Mutating a minibinder against Q5JF28

The target is the protein with UniProt accession Q5JF28.

Target sequence: MERERLIKTVEAILRGAGYRVARLDLKGSCFDLVASRLFLLLFIKATVNIDTITEEQAEDLKRLAKFFKASPLIVGLRSKSGELEEGVVYERFGIYALRPETLYDALLNNELPAVFAERGGLYVRINGELLRELREKHGYSVNELAQLLGVSRKSLLNYERGEQAVSLDVAIQLEEIFDEALAEPIDILRAKVEADLNVKPETPLEREVFERLKKLGLGLVKVKKAPFNAISTEDDIRLLTGIDERKTRSTIKRAEMVAEVGRIVNSGGVFILEKTKAEVVSEVPLIPKESLEEVKDADELIELIDKLKKEIKEKLFS

Starting binder sequence: SPEEIEELERKANELAEEIFKLLEEAYRLGNPELIEKVAGLIYRAMFLLYKVEYLASEKGDPEKLEELLREAEKLIEEARKRLEEIKKRLEK

The predicted pose of the binder on its target:
């Protein structure tokens, strides 16, 4: 499968660059890979055609990236308009999109991209102060350089003030004229995104569980397109929180994914079920919603989670 | 011809499977310098295979497709050789 090969290729690039990686197998998820190295954290959606990402997926990807202070990325091979170009950064829903070769160059060759796609073509942001200094040093007036480049005087002033990106052709001409690197790289590894964190619960059970978690002092960041329903948080506490009516095969698979994601983002996991006996799947507790009434605050919830994990481990070895 | 392109696509799929096996093997060894050197050859082969898949979908020139496949095979053979040499050293 072309998409499966893409995901495996991206995972290999990340691991080759020294990242710890968790790969998800969840249809419709907002991300396929999460990876960490030192202080860098990436959430990656891998899709052959970058125009197939939905708005809901993109918004949840941005929510996760914002909460975890991570960089979201889309990695793909083509768009509706054709093949993506190597070394070019595209954008969908405010998320950078690029080819796996461009990711490889950034991570393994320390070569961040500088060219981005916009309506009308390919562009580069340049060091406007250095441009002005080079122009003056070479004895060009603003008018003279603008004529050489085939741009307006106003555009050249905007380039020098850092208010406008140049076309790729103009960037090439400037490097030929001045024999200097003027292009500013795009930091795809530390991208900052805006996200609307006000997402309503999807079901009556979710609403009930969220209200109980809020009474314990936990904040909630709801997501729709992940193996968990929300992130529950207070101070240093972070819980990837799943909610289901009962334990199913899907619940078990999601808990396994939550455990793997949690290792990468240094977060705990828990599933709150309407009816179940407390148990642990892959170090993720599955507890009945009534257990939330048996604790007084977030610290006691963590203690309950830790106790359950310890008790199950001791039973397996007895 | 359509038959030539179909055969070249089949060869590309076989090479892709081999590339992923070599990558997995390199990661099991866990040596950062080994991963960097061997993985670099494998990634180059994988990127050549992306070009083959694109040209094949566009009904491109079979001679160009075959040339790209030969380049990928050469890179895979070099990576396999390096991996075997390092495996021998680690066993000692």

All structures and changes in binding described here are predicted, not measured.

If I introduce S57M into the binder, does predicted binding go down? Yes, it drops, so we keep the starting design. S57, on the binder's second helix, has no lasting contact with the target. With methionine there, the complex cannot be modelled reliably, so the contacts offer no explanation.

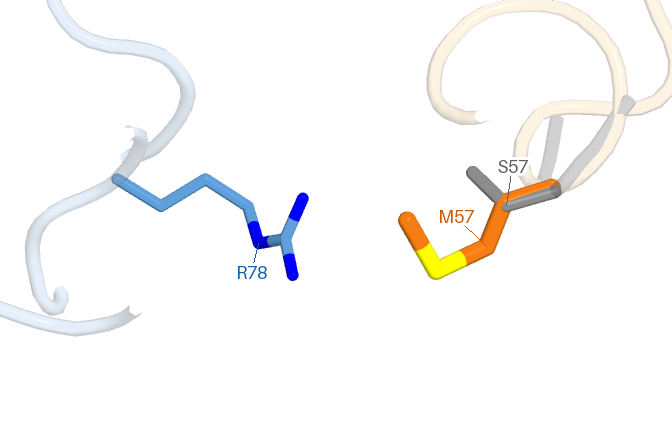
S57M near target R78, with the old side chain in gray, the new one in orange and the target in blue. Throughout, dashed lines are the polar contacts of just the one model drawn; the discussion ignores those that don't recur across predictions.

Would the Y43F variant be a stronger or a weaker candidate for binding the target? Far stronger, by prediction, and it becomes the best design so far. On the second helix, Y43 lies against target A12, I13, Y104 and L108 and hydrogen-bonds to the A12 backbone. Phenylalanine gives up that bond but keeps those neighbours. This largely nonpolar patch probably suits a side chain with no hydroxyl to bury.

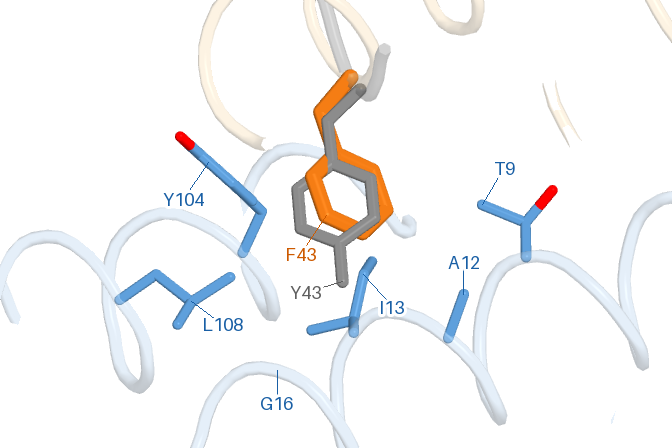
Y43F with target A12, I13, Y104 and L108.

Which direction does the predicted affinity move with Y50L? Downward, so tyrosine stays. Y50, also on the second helix, touches target R5, T9 and L77, and hydrogen-bonds to T9 and the R5 backbone. Leucine loses those bonds and reaches only R5 and L77, which suggests it is too small for the site.

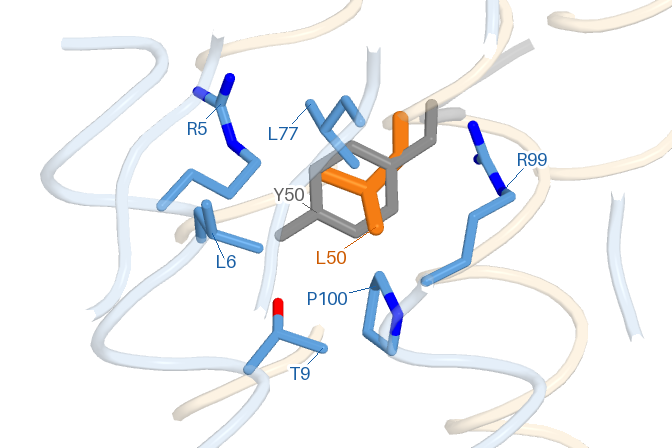
Y50L with target R5, T9 and L77.

If I introduce F43L, does computed binding fall? No, it holds about steady, and we keep F43. Leucine still meets target A12, I13 and Y104, and trades L108 for T9. Position 43 seems to need nonpolar bulk more than a ring.

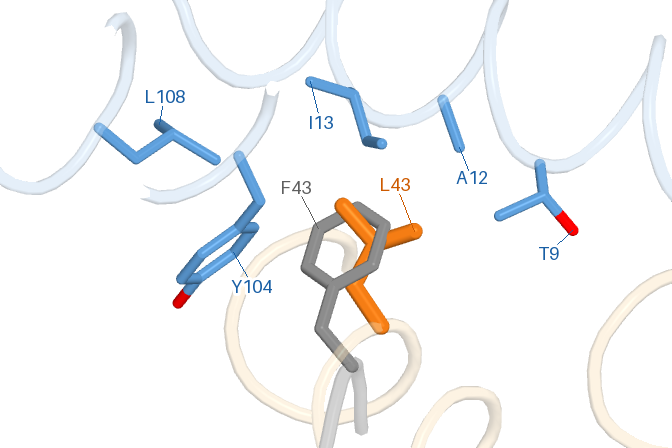
F43L with target T9, A12, I13, Y104 and L108.

Would F47R make a stronger or a weaker candidate? Far weaker, the prediction says, so it is set aside. F47, on the second helix, rests against target P100, E101 and Y104. You might expect arginine to pair with E101, but no trustworthy bound arrangement emerges. A flexible, charged side chain is presumably a poor substitute for the ring covering this surface.

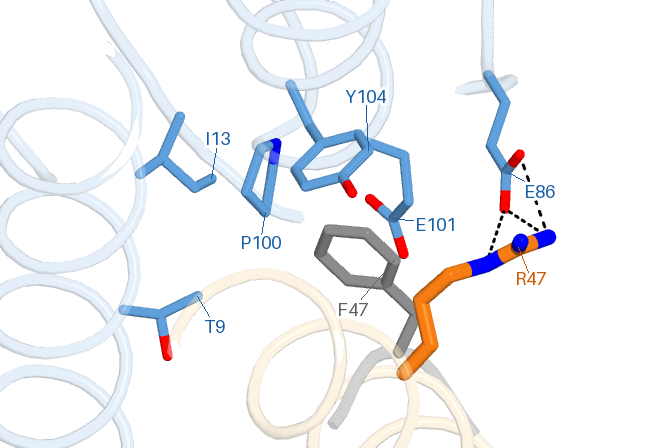
F47R with target P100, E101 and Y104.

Which way does modelled affinity move with Y50F? Upward, and Y50F joins Y43F in the best design so far. The hydrogen bonds to target R5 and T9 disappear, yet the ring still touches R5, T9 and L77 and now reaches L6 and P100. Leucine lost the same bonds and did worse, so the likely advantage is a full ring that settles among nonpolar neighbours.

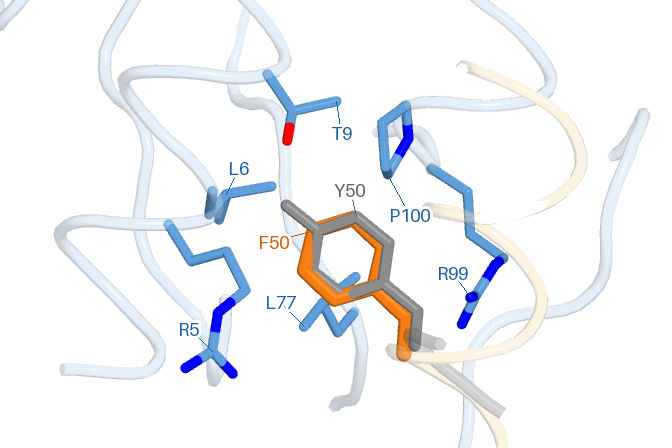
Y50F with target R5, L6, T9, L77 and P100.

So if I introduce L23S, does predicted binding go down? Yes, it drops, and leucine stays. Either side chain at this first-helix position only grazes target A12. With serine, however, binder Y27 loses its contact with A12, including the backbone hydrogen bond. L23 may help by holding its neighbour in place.

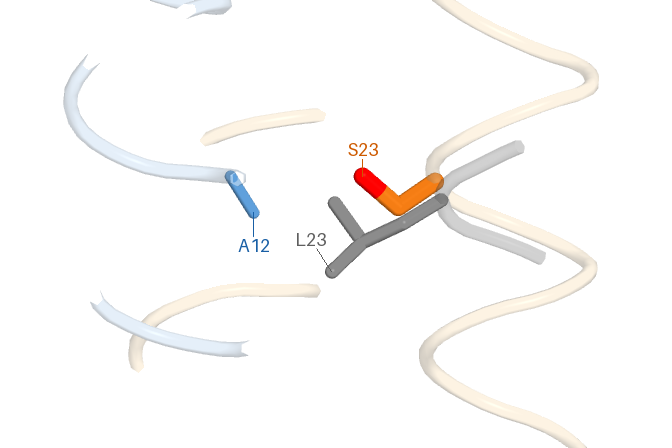
L23S beside target A12.

Is the G40R variant expected to bind more strongly or more weakly? More strongly, and we carry it forward. G40, on the second helix, has no side chain and scarcely reaches target Y104. Arginine extends to hydrogen-bond with target N109, which plausibly accounts for the gain.

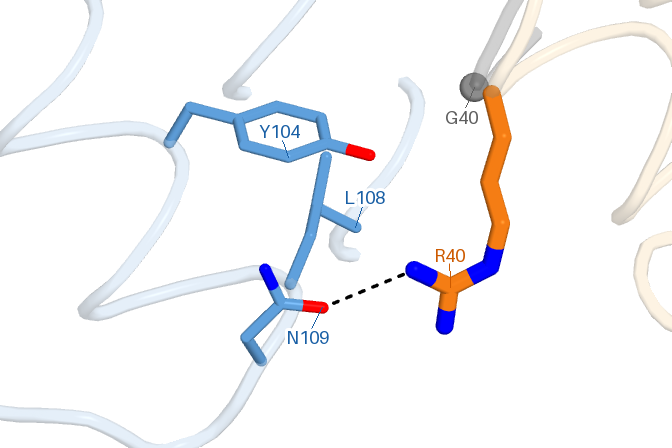
G40R with target Y104, L108 and N109.

Where does computed affinity go with M46N+F47A? Downward, so neither mutation is kept. At binder position 46, nonpolar contact with target T9 gives way to hydrogen bonds with R5 and T9. At position 47, alanine retains target E101 but loses I13, P100 and Y104. Removing the ring is a likely cost, consistent with F47R, though this pair cannot tell us each mutation's share.

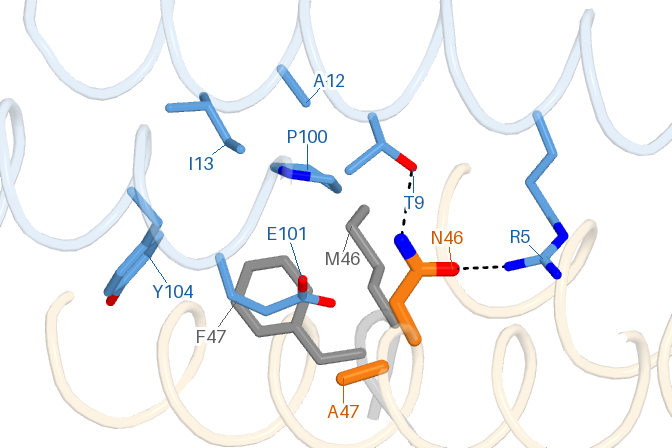
M46N+F47A with target R5, T9, I13, P100, E101 and Y104.

If I introduce K51Y, does modelled binding weaken? No, it stays about level, and we keep lysine. K51, on the second helix, only brushes target E86, and tyrosine finds no stable partner. Apparently little is lost or gained.

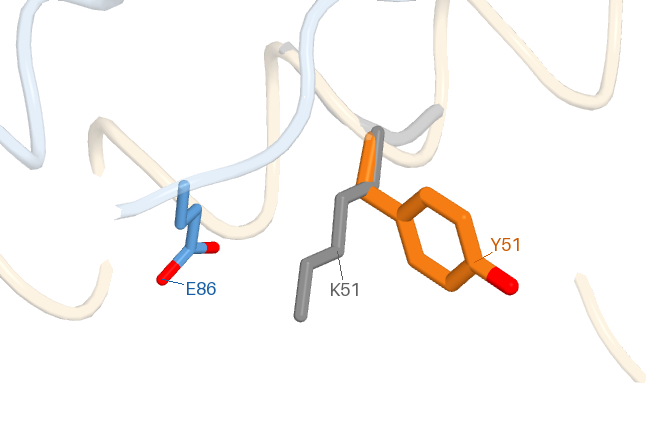
K51Y near target E86.

Would R40H+K51H be a stronger or a weaker candidate? Weaker, by prediction, so the best design so far stands. Binder H40 hydrogen-bonds to target Y104, whereas arginine reached N109, and binder H51 gains hydrogen bonds to target E83 and E101. Losing arginine's reach may outweigh the new bonds, but neither mutation is tested alone.

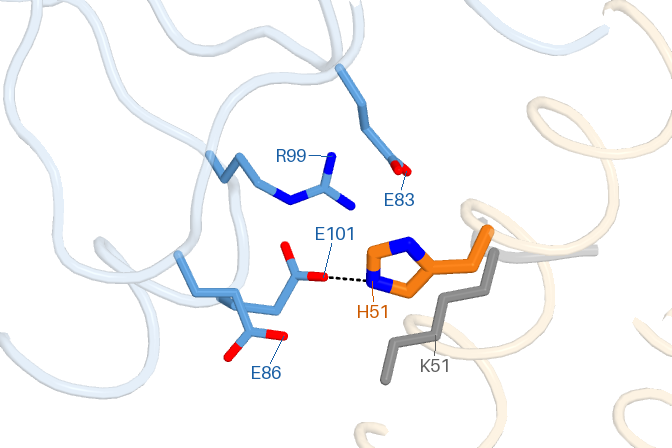
The K51H mutation with target E83, E86, R99 and E101.

Which direction does predicted affinity move with F50Y+K51H? Hardly anywhere, and neither mutation is carried forward. Binder Y50 hydrogen-bonds to target T9 and the backbone of R5 and L6, but loses touch with P100. Binder H51 hydrogen-bonds to target E83, E86 and E101. Since tyrosine earlier trailed phenylalanine, histidine may be offsetting a cost here. Notice that extra hydrogen bonds need not improve a design.

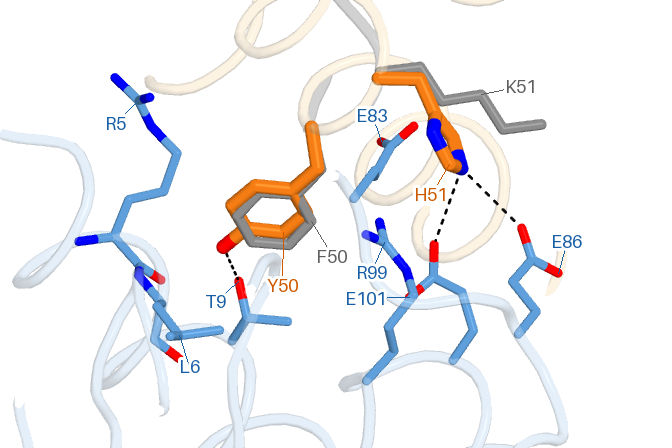
F50Y+K51H with target R5, L6, T9, E83, E86 and E101.

If I introduce L49D, does computed binding go down? Yes, it drops, so we set it aside. L49, on the second helix, makes only glancing contact with target R5, and aspartate forms a salt bridge with it. Elsewhere, though, binder R40 loses target N109, binder F50 loses target L6, and binder Y27 loses target G16. Those losses, perhaps with aspartate's poor fit to helices, may cost more than the charge pair returns.

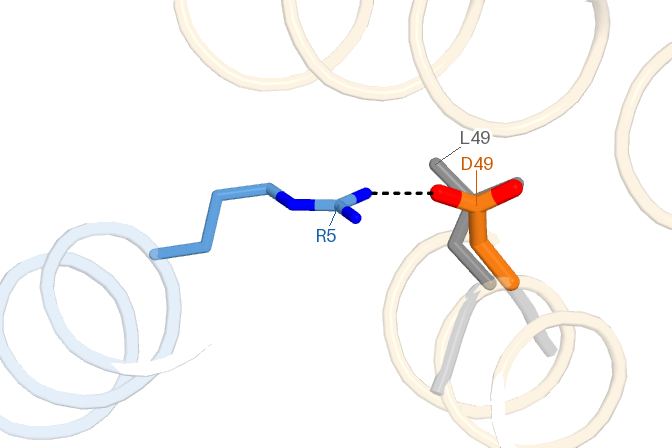
L49D beside target R5.

Would the L49Y variant be a stronger or a weaker candidate? Slightly stronger in the prediction, making it the best design so far. Tyrosine both lies against target R5 and hydrogen-bonds to it, and binder E17 gains a salt bridge to the same arginine. A ring with a polar tip seems to suit R5 better than charge alone. Some contacts lapse, including binder F20 with target T9 and binder F50 with target P100, which may be why the gain is small.

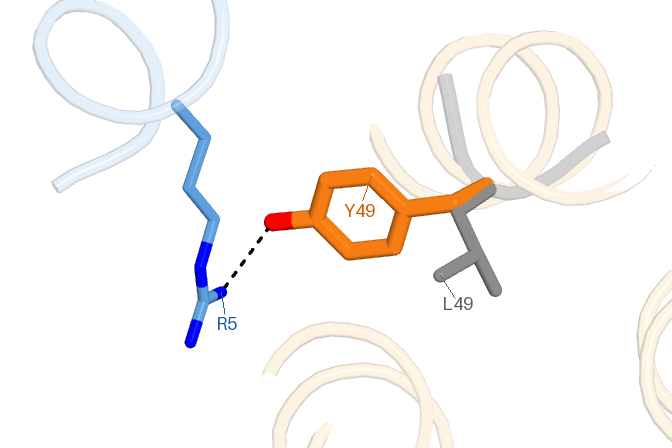
L49Y beside target R5.

The best design overall carries G40R+Y43F+L49Y+Y50F and is predicted to bind far better than the start.

Final binder sequence: SPEEIEELERKANELAEEIFKLLEEAYRLGNPELIEKVARLIFRAMFLYFKVEYLASEKGDPEKLEELLREAEKLIEEARKRLEEIKKRLEK

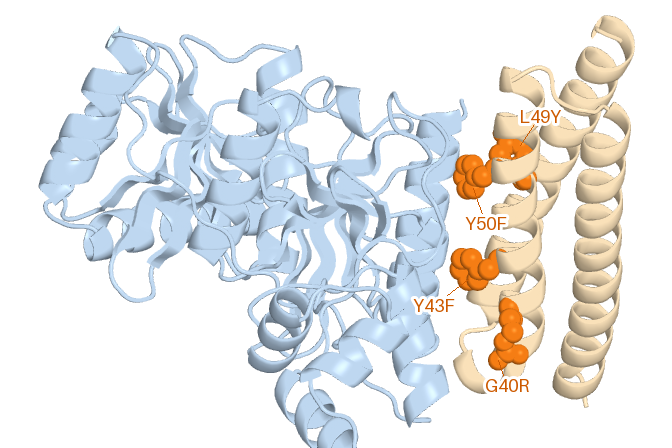
The final complex, with the target in pale blue, the binder in pale orange and the side chains that differ from the start as orange spheres.

So what does this target want from a binder? The predictions favor a nonpolar core on the binder's second helix. Position 43 takes phenylalanine or leucine against target A12, I13 and Y104. Position 47 does best with phenylalanine over target I13, P100, E101 and Y104, and position 50 with phenylalanine against target R5, L6, T9 and L77.

Around that core, they favor enclosing target R5 with a tyrosine at binder position 49 and with N13, A16, E17 and F20 from the first helix. Binder Y27 holds target A12, apparently supported by leucine at position 23. Arginine at position 40 helps, although its bond to target N109 is not among the final model's steady contacts. Binder K51 pairs with target E86 and E101 in that model, but the position appears tolerant.

The predictions argue against tyrosine at 43, arginine and probably alanine at 47, leucine at 50, serine at 23, aspartate at 49 and methionine at 57. On this surface, they generally favor keeping close nonpolar contact over trading it for a hydrogen bond or a salt bridge.